The target was a polymerase nucleotidyl transferase domain-containing protein from Chloroflexota.

Target sequence: MTALATETQLQALRERMRREQARAAKRAAEARAYLPEIVRILVARYGATRVVLFGSLARGDFDEDSDIDIAADNLAGVRLYRAMGELSRNAPCWVDLKPLDELPPAFCARVQDE

Starting nanobody, numbered sequentially along the chain: EVQLQASGGGLVQAGGSLRLSCAASGSLGGNYVLAWYRQSPGKERELVAKSENGKNYVADSVKGRFTISNDAAKNTVDLQMNSLKPEDTAVYYCNARDYDHRPDYLVINIVWGQGTQVTVSS

Folding the sequences together gives this model.
């Protein structure tokens, strides 16, 4: 009885973890599939010439609670607010948009030097 | 630094044909998309055609009339435009999207060539 219950508990845990990983993978795939639309809008409507994907989607640890983290040039003042709302309207999750020149200096250096 | 050079524009009669060519010079990295856009006065710049990883897209408005071809060895993309109509009159732009994959971020650089005028007279 104890040995059978332990194996049943372990199998249930493995199935739960597998489902969680599958949901996270599906969310990441949906988010990545939206990237072309993000780039299209930023280029066509906001004149972006450089777009940076960073955060968990770029690192590969995206989950159901993650935002899509994007930075781009040519986003000043009200343009940033307008772009963020437009990008998030049909996105699978929130698009956290930042002006490229407001990223942490160490990160900006890596983007420029590489 | 990448530069894009477009050529082949000009004046043509309705029903005629033109071939636009775009050549990339410099380094684009290993992952890039070459495309053609156009812009008519008073309108937003629109995608006409693109070539990515051996797959071609052509906008519905020109499907069946325009064909895109990519030569990865030469880093060129051509747009063959047949059965031209006055509404195809626009400045045509070559575009490159260079995808620079890093371990924990992705940089997408967008480069535009200078426009080439296409004018289709009736």
């Amino acid at each position: 009885m104890t040995a059978l219950a332990t194996e049943t508990q372990l199998q249930a845990l493995r199935e739960r973890m597998r489902r969680e990983q599958a949901r996270a993978a599906k969310r990441a795939a949906e988010a990545r599939a939206y990237l072309p639309e993000i780039v299209r809008i930023l280029v066509a409507r906001y004149g972006a010439t450089r777009v940076v994907l960073f955060g968990s989607l770029a690192r590969g640890d995206f989950d159901e609670d993650s935002d899509i983290d994007i930075a781009a040039d040519n986003l000043a003042g009200v343009r940033l607010y307008r772009a963020m709302g437009e990008l998030s309207r049909n996105a699978p999750c929130w698009v956290d948009l930042k002006p490229l020149d407001e990223l942490p200096p160490a990160f900006c250096a890596r983007v420029q030097d590489e | 630094e990448v530069q894009l050079q477009a050529s082949g524009g000009g004046l043509v009669q309705a029903g005629g044909s033109l071939r636009l060519s775009c050549a990339a010079s410099g380094s684009l990295g290993g992952n890039y998309v070459l495309a053609w856009y156009r812009q008519s006065p008073g309108k937003e710049r629109e995608l006409v055609a693109k070539s990515e990883n051996g797959k071609n897209y052509v906008a519905d408005s020109v499907k069946g009339r325009f064909t895109i071809s990519n030569d990865a060895a030469k880093n060129t993309v051509d747009l063959q435009m047949n059965s031209l109509k006055p509404e195809d009159t626009a400045v045509y732009y070559c575009n490159a999207r260079d995808y620079d994959h890093r371990p924990d971020y992705l940089v997408i650089n967008i480069v535009w060539g200078q426009g080439t005028q296409v004018t289709v007279s009736s």

Every effect was derived by comparing computer-predicted complexes, so neither structures nor outcomes were measured.

## Round 1: I110->L

Against the target, the I110->L variant was predicted to perform far worse than the starting design. Like isoleucine, leucine at this CDR3 position lay against target V43 and T49 and hydrogen-bonded to T49 backbone to backbone. The contacts did not explain the loss, although the site may be sensitive to side-chain shape. The starting nanobody remained the working design.

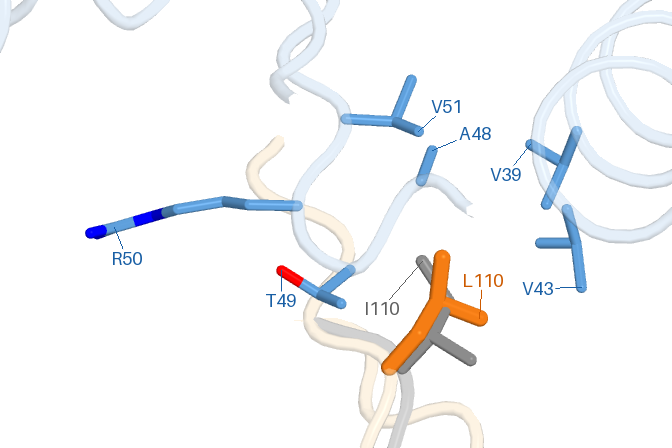
I110->L near target V43 and T49, with the old side chain in gray, the new one in orange and target residues in blue. In every panel, a dashed line is a polar contact in that particular model; the text follows the consensus of the predictions, so the two can differ.

## Round 2: R102->H, N109->E, I110->F

With R102->H, N109->E and I110->F in CDR3, predicted binding appeared diminished. H102 lost arginine's faint contact with target R110 and V111. E109 only grazed target T49 and R50, giving up asparagine's hydrogen bond to R50 without forming a salt bridge. F110 kept isoleucine's contacts and also reached target V39, but the set was dropped.

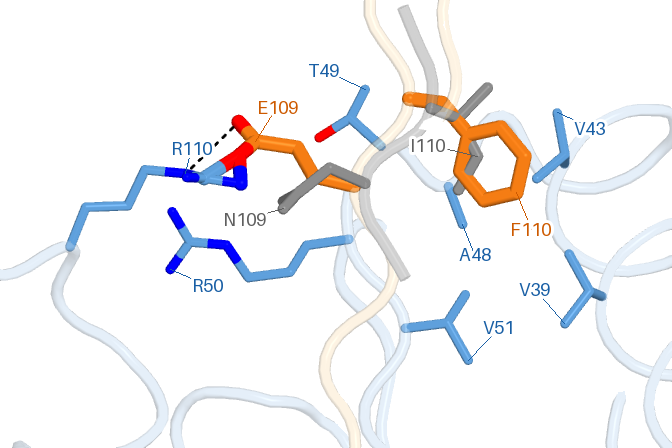
I110->F and N109->E near target V39, V43, T49 and R50.

## Round 3: R97->S, D100->L, D104->I, L106->Y

The computed affinity of the R97->S, D100->L, D104->I and L106->Y variant sank below that of the working design. Serine, much shorter than arginine, lost target V39, and binder Y105 lost target V52. I104 still met target R59, though without a complementary charge. New side-chain contacts from L100 to target E114 and from Y106 to target L53 evidently did not compensate.

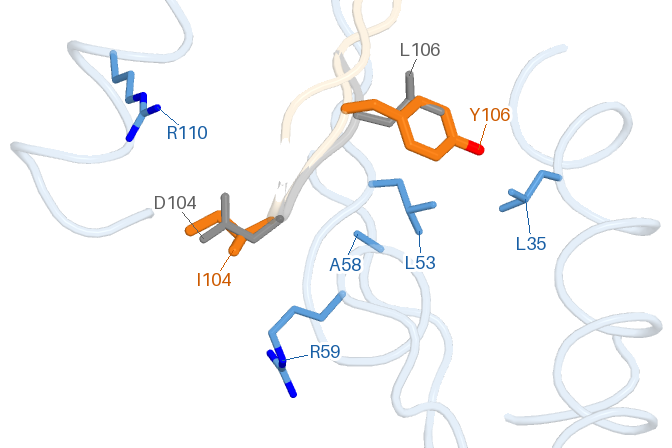
L106->Y and D104->I near target L53, A58 and R59.

## Round 4: I108->F

When I108->F was put into CDR3, predicted affinity fell sharply. Phenylalanine preserved the backbone hydrogen bond to target V51 and added side-chain contact with target V39 and V51, while binder D104 lost target R59. The bulky ring may have displaced the loop, so that closer contact here came at a cost elsewhere.

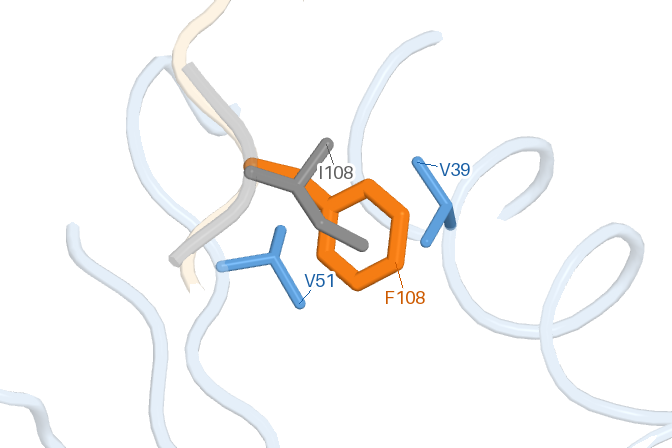
I108->F beside target V39 and V51.

## Round 5: R97->Y, R102->L, D104->T

The variant carrying R97->Y, R102->L and D104->T was predicted to perform worse than the working design. Y97 and T104 retained their predecessors' contacts with target V39 and R59, respectively, and L102 settled against target R110. Removing an acid beside a target arginine may have been costly, but the swaps could not be separated.

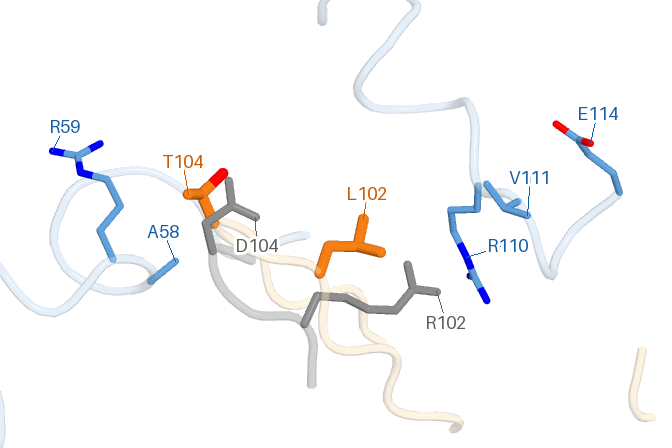
D104->T and R102->L near target R59, R110 and V111.

## Round 6: Y105->M

In the presence of Y105->M, modelled binding appeared enhanced, and this variant became the working design. Tyrosine had rested against target V52, F54 and F107; methionine gave up F54 but reached target R110 and V111. Binder R102 gained hydrogen bonds to the backbone of target R110 and V111, although binder D104 and W112 lost contacts. A flexible, nonpolar side chain may have let CDR3 settle closer to this target helix.

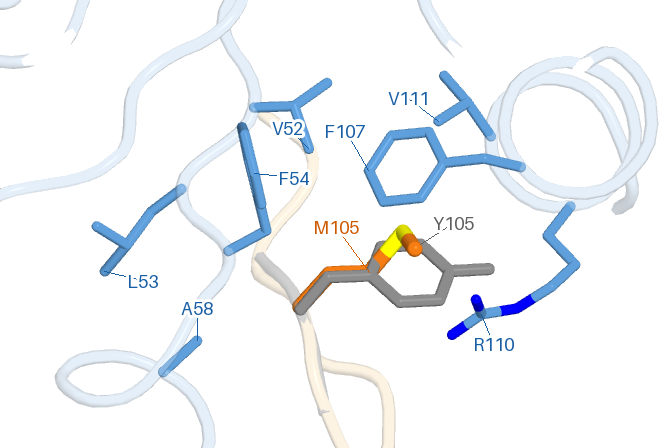
Y105->M among target V52, F54, F107, R110 and V111.

## Round 7: Y99->I, M105->H, N109->D

With Y99->I, M105->H and N109->D, predicted affinity sank far below that of the working design. Position 99 made no lasting target contact before or after. Histidine regained target F54 but lost target R110 and V111, and binder R102 let go of V111. Loosening at this helix may have mattered, even though D109 turned the hydrogen bond to target R50 into a salt bridge.

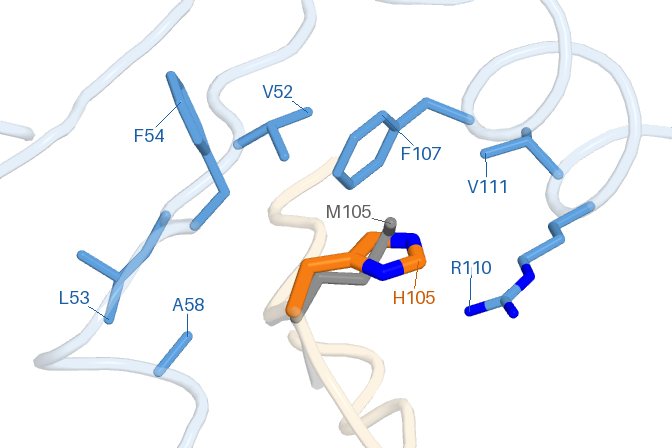
M105->H among target V52, F54, F107, R110 and V111.

## Round 8: N31->D, D100->R, M105->H

When N31->D, D100->R and M105->H were introduced together, predicted affinity rose, giving a new working design. Position 31, in CDR1, stayed clear of the target. H105 touched target V52, F54 and F107 and hydrogen-bonded to target E114, which binder R100 and V107 now also contacted. Binder R102 lost its hydrogen bonds to the helix. Replacing an acid with a base near E114 plausibly helped, and the contrast with round 7 suggested that histidine's value depended on the accompanying residues.

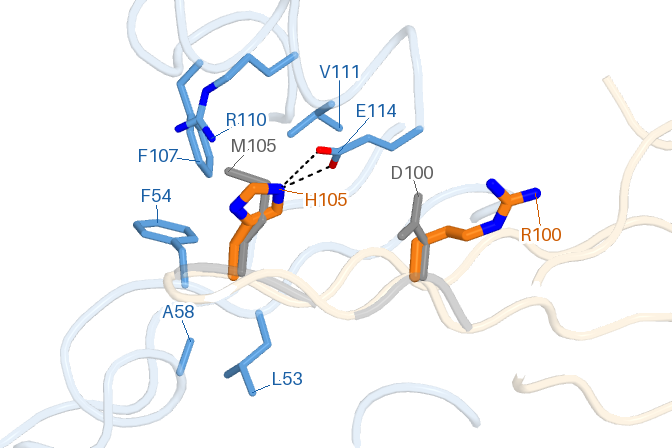
M105->H and D100->R near target F54, F107 and E114.

## Round 9: L106->T

The L106->T variant was predicted to perform worse than the working design and was set aside. Both residues hydrogen-bonded to target L53 through the backbone, an interaction that requires no particular side chain. The contacts offered no clear reason for the decline.

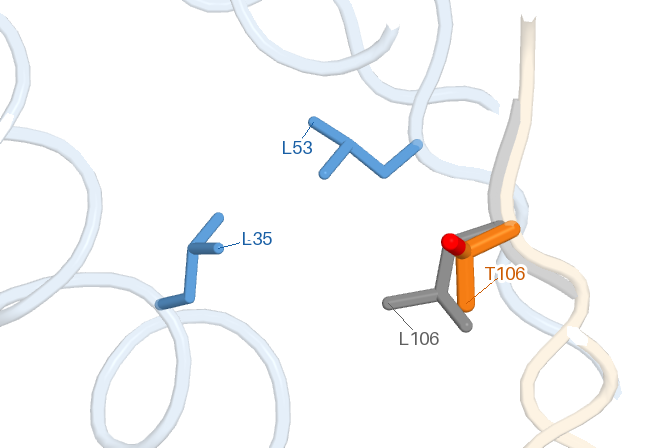
L106->T near target L35 and L53.

## Round 10: E52->Q

With E52->Q, predicted binding appeared essentially unaffected, and the working design stood. Neither glutamate nor glutamine at this CDR2 position made a persistent target contact, consistent with its charge mattering little.

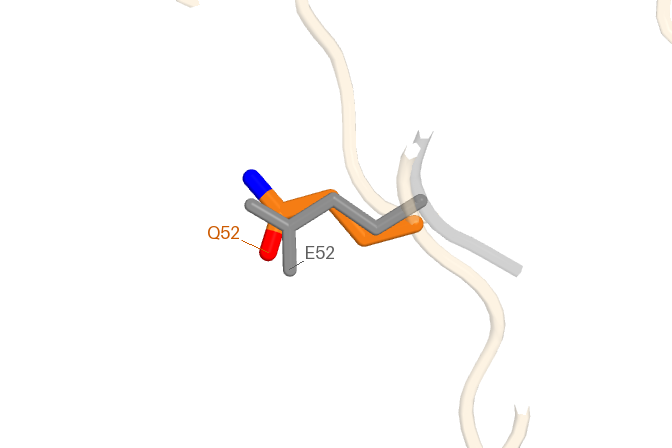
E52->Q, with no target residue close enough to be drawn.

## Round 11: E52->Q, R97->Q, L106->T, N109->D

The expected affinity of the variant combining E52->Q, R97->Q, L106->T and N109->D rose above that of the working design, which it replaced. Q52 remained off the interface, Q97 brushed target V39 and V43 as arginine had, and T106 kept the backbone bond to target L53. D109 exchanged hydrogen bonds to target R50 and E114 for a salt bridge with R50.

In the binder framework, E44 gained a salt bridge with target R45, and L47 met target R40. These gains may have offset binder V107's loss of target V52 and E114, and binder R100's approach to the like-charged target R50. No single swap could be credited, particularly as E52->Q alone had been neutral and L106->T unfavorable.

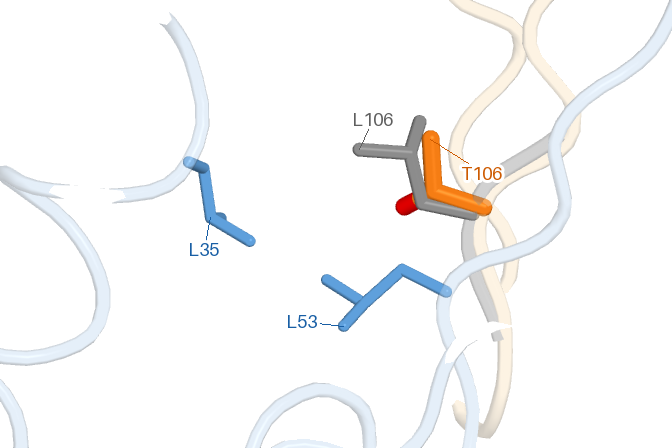
L106->T near target L35 and L53.

## Round 12: R100->H, P103->E, H105->V, I110->V

When R100->H, P103->E, H105->V and I110->V were put into CDR3, predicted affinity fell. H100 lost arginine's hydrogen bond to the backbone of target E114, and E103 lost proline's light touch on target A58 and R59. V105 retained target F54 and F107 but could not hydrogen-bond to E114, while the shorter V110 no longer reached target R50. These losses together may have accounted for the decline.

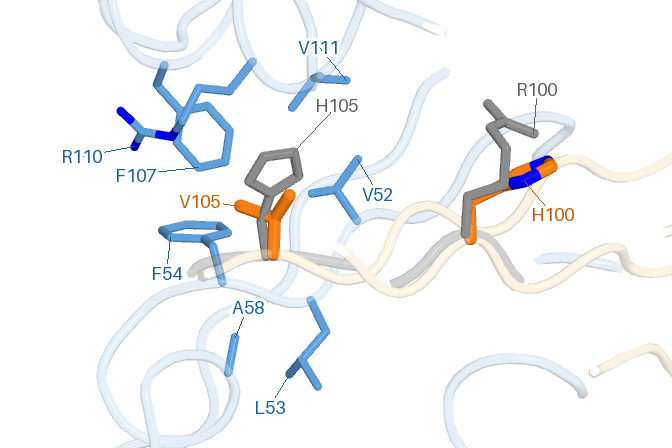
H105->V and R100->H, with target F54, F107, R110 and V111.

## Round 13: N95->V, D104->T, H105->Y, T106->G

The N95->V, D104->T, H105->Y and T106->G variant was predicted to perform worse than the working design. V95 lost a marginal contact with target V43, and T104 could not maintain aspartate's salt bridge with target R110. Y105 met target F54 and V111 but left F107 and E114. Glycine kept the backbone bond to target L53, yet its flexibility may have loosened the strand, since binder I108 and I110 also lost contacts.

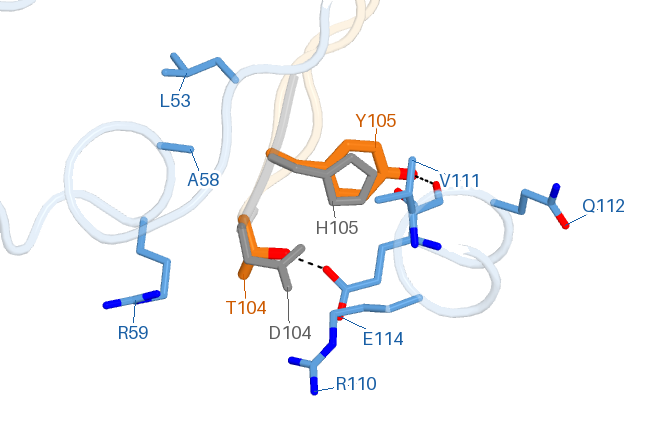
H105->Y and D104->T near target R59, R110, V111 and E114.

## Round 14: Y99->I

In the presence of Y99->I, computed binding appeared largely unchanged, and the swap was not retained. Tyrosine had only skimmed target V39, and isoleucine made no lasting contact, so there was apparently little to lose.

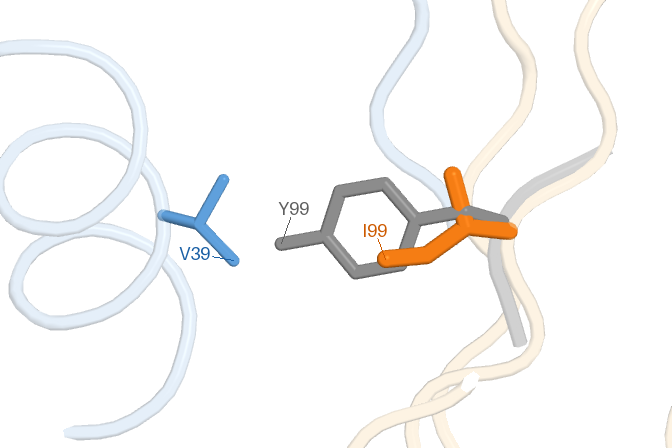
Y99->I near target V39.

## Round 15: D109->S

The predicted affinity of the D109->S variant stayed about level with the working design, which kept its aspartate. Serine replaced the salt bridge to target R50 with a hydrogen bond. Binder R100 lost both its unfavorable proximity to R50 and its bond to target E114, while binder V107 regained E114. These exchanges may have balanced, suggesting that a charge at 109 was dispensable.

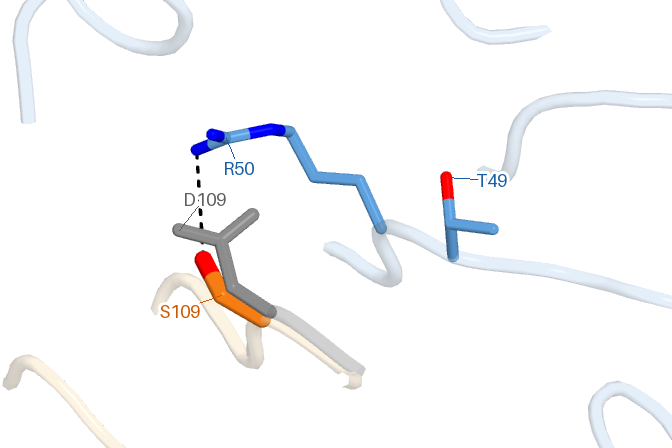
D109->S beside target T49 and R50.

## Round 16: Y99->D

When Y99->D was introduced, predicted affinity fell. Aspartate lost tyrosine's slight contact with target V39, and binder I110 lost target R50, although binder I108 gained V39. Because isoleucine had been tolerated without any contact, the penalty more likely came from placing a charge near a nonpolar surface or from altering the loop.

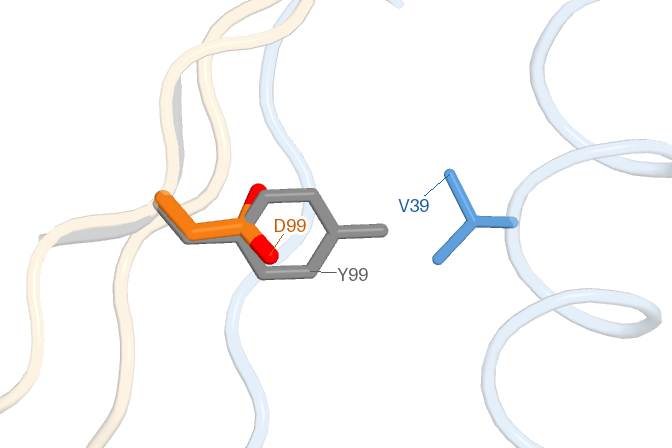
Y99->D near target V39.

## Round 17: H105->Y

The H105->Y variant was predicted to perform on par with the working design, and histidine stayed. Tyrosine kept target F54 and F107 and the hydrogen bond to target E114, and added target R110. Binder R100 traded its hydrogen bond to the E114 backbone for a salt bridge with that residue. Either polar ring seemed adequate here, implying that this swap alone had not caused the decline in round 13.

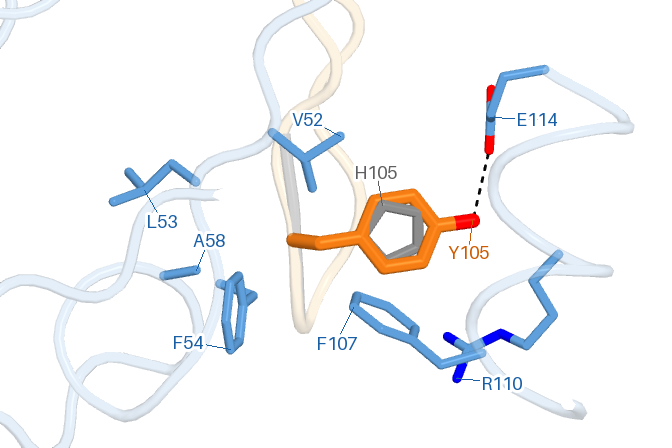
H105->Y among target F54, F107, R110 and E114.

## Round 18: Q97->L, Y99->W, D109->S, I110->Q

With Q97->L, Y99->W, D109->S and I110->Q, predicted binding appeared greatly diminished. L97 pressed more closely on target V39 and V43, and W99 spread over target L35, P36 and V39. However, S109 only grazed target R50, and Q110 lost that residue while gaining a hydrogen bond to the backbone of target A48. The framework contacts with target R40 and R45 also disappeared. A polar residue against target V43, or added bulk nearby, may have shifted the nanobody.

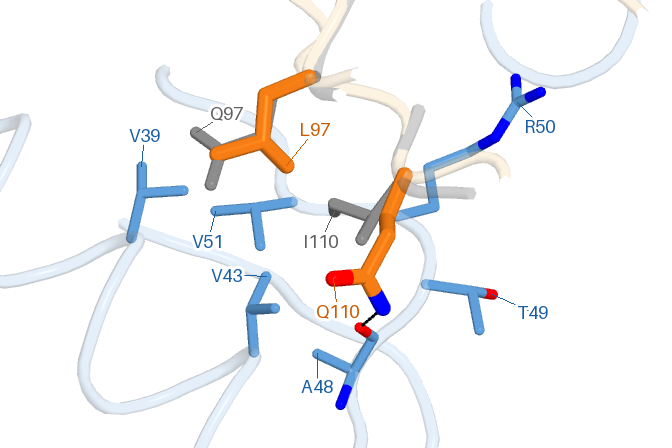
I110->Q and Q97->L near target V39, V43, A48, T49 and R50.

## The resulting design

The best design overall came from round 11. It carried N31->D, E52->Q, R97->Q, D100->R, Y105->H, L106->T and N109->D, and was predicted to bind far better than the starting nanobody, through a confidently modelled interface.

Final sequence: EVQLQASGGGLVQAGGSLRLSCAASGSLGGDYVLAWYRQSPGKERELVAKSQNGKNYVADSVKGRFTISNDAAKNTVDLQMNSLKPEDTAVYYCNAQDYRHRPDHTVIDIVWGQGTQVTVSS

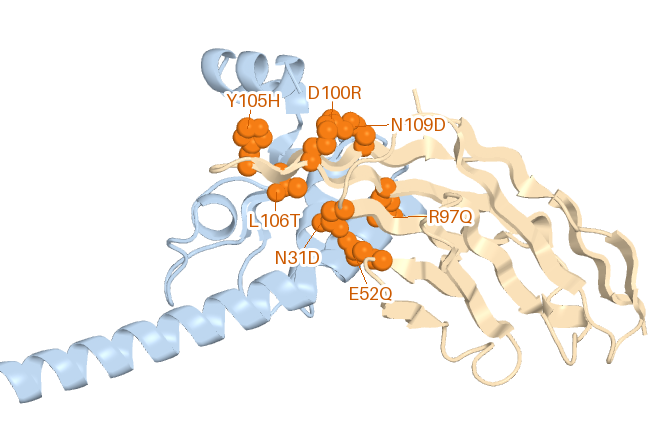
The whole final complex, with the target in pale blue, the binder in pale orange and side chains that differ from the start as orange spheres.

The predictions favored a CDR3 that lay along the target like an additional strand, with binder positions 106, 108 and 110 forming backbone hydrogen bonds to target L53, V51 and T49. Isoleucine was preferred at 108 and 110, and position 106 accepted leucine or, in combination with other swaps, threonine. Binder framework residues Y37, E44, L47 and W112 extended the interface across the target helix spanning R40 to R45.

Position 105 called for a side chain that could rest against target F107: methionine improved on the start, while histidine and tyrosine served equally once they could also hydrogen-bond to target E114. The favored charges were complementary, with binder D104 near target R59 and R110, and binder R100 and R102 near target E114, although their individual contributions were not isolated. At 109, a short aspartate or serine suited target R50.

The clearest changes to avoid were an aromatic ring at 108, an acid at 99 and even the conservative leucine at 110. Every variant that replaced I110 or D104 fared worse in the models, albeit mostly alongside other swaps. Extra hydrophobic contact around target V39 never accompanied a predicted gain over the working design.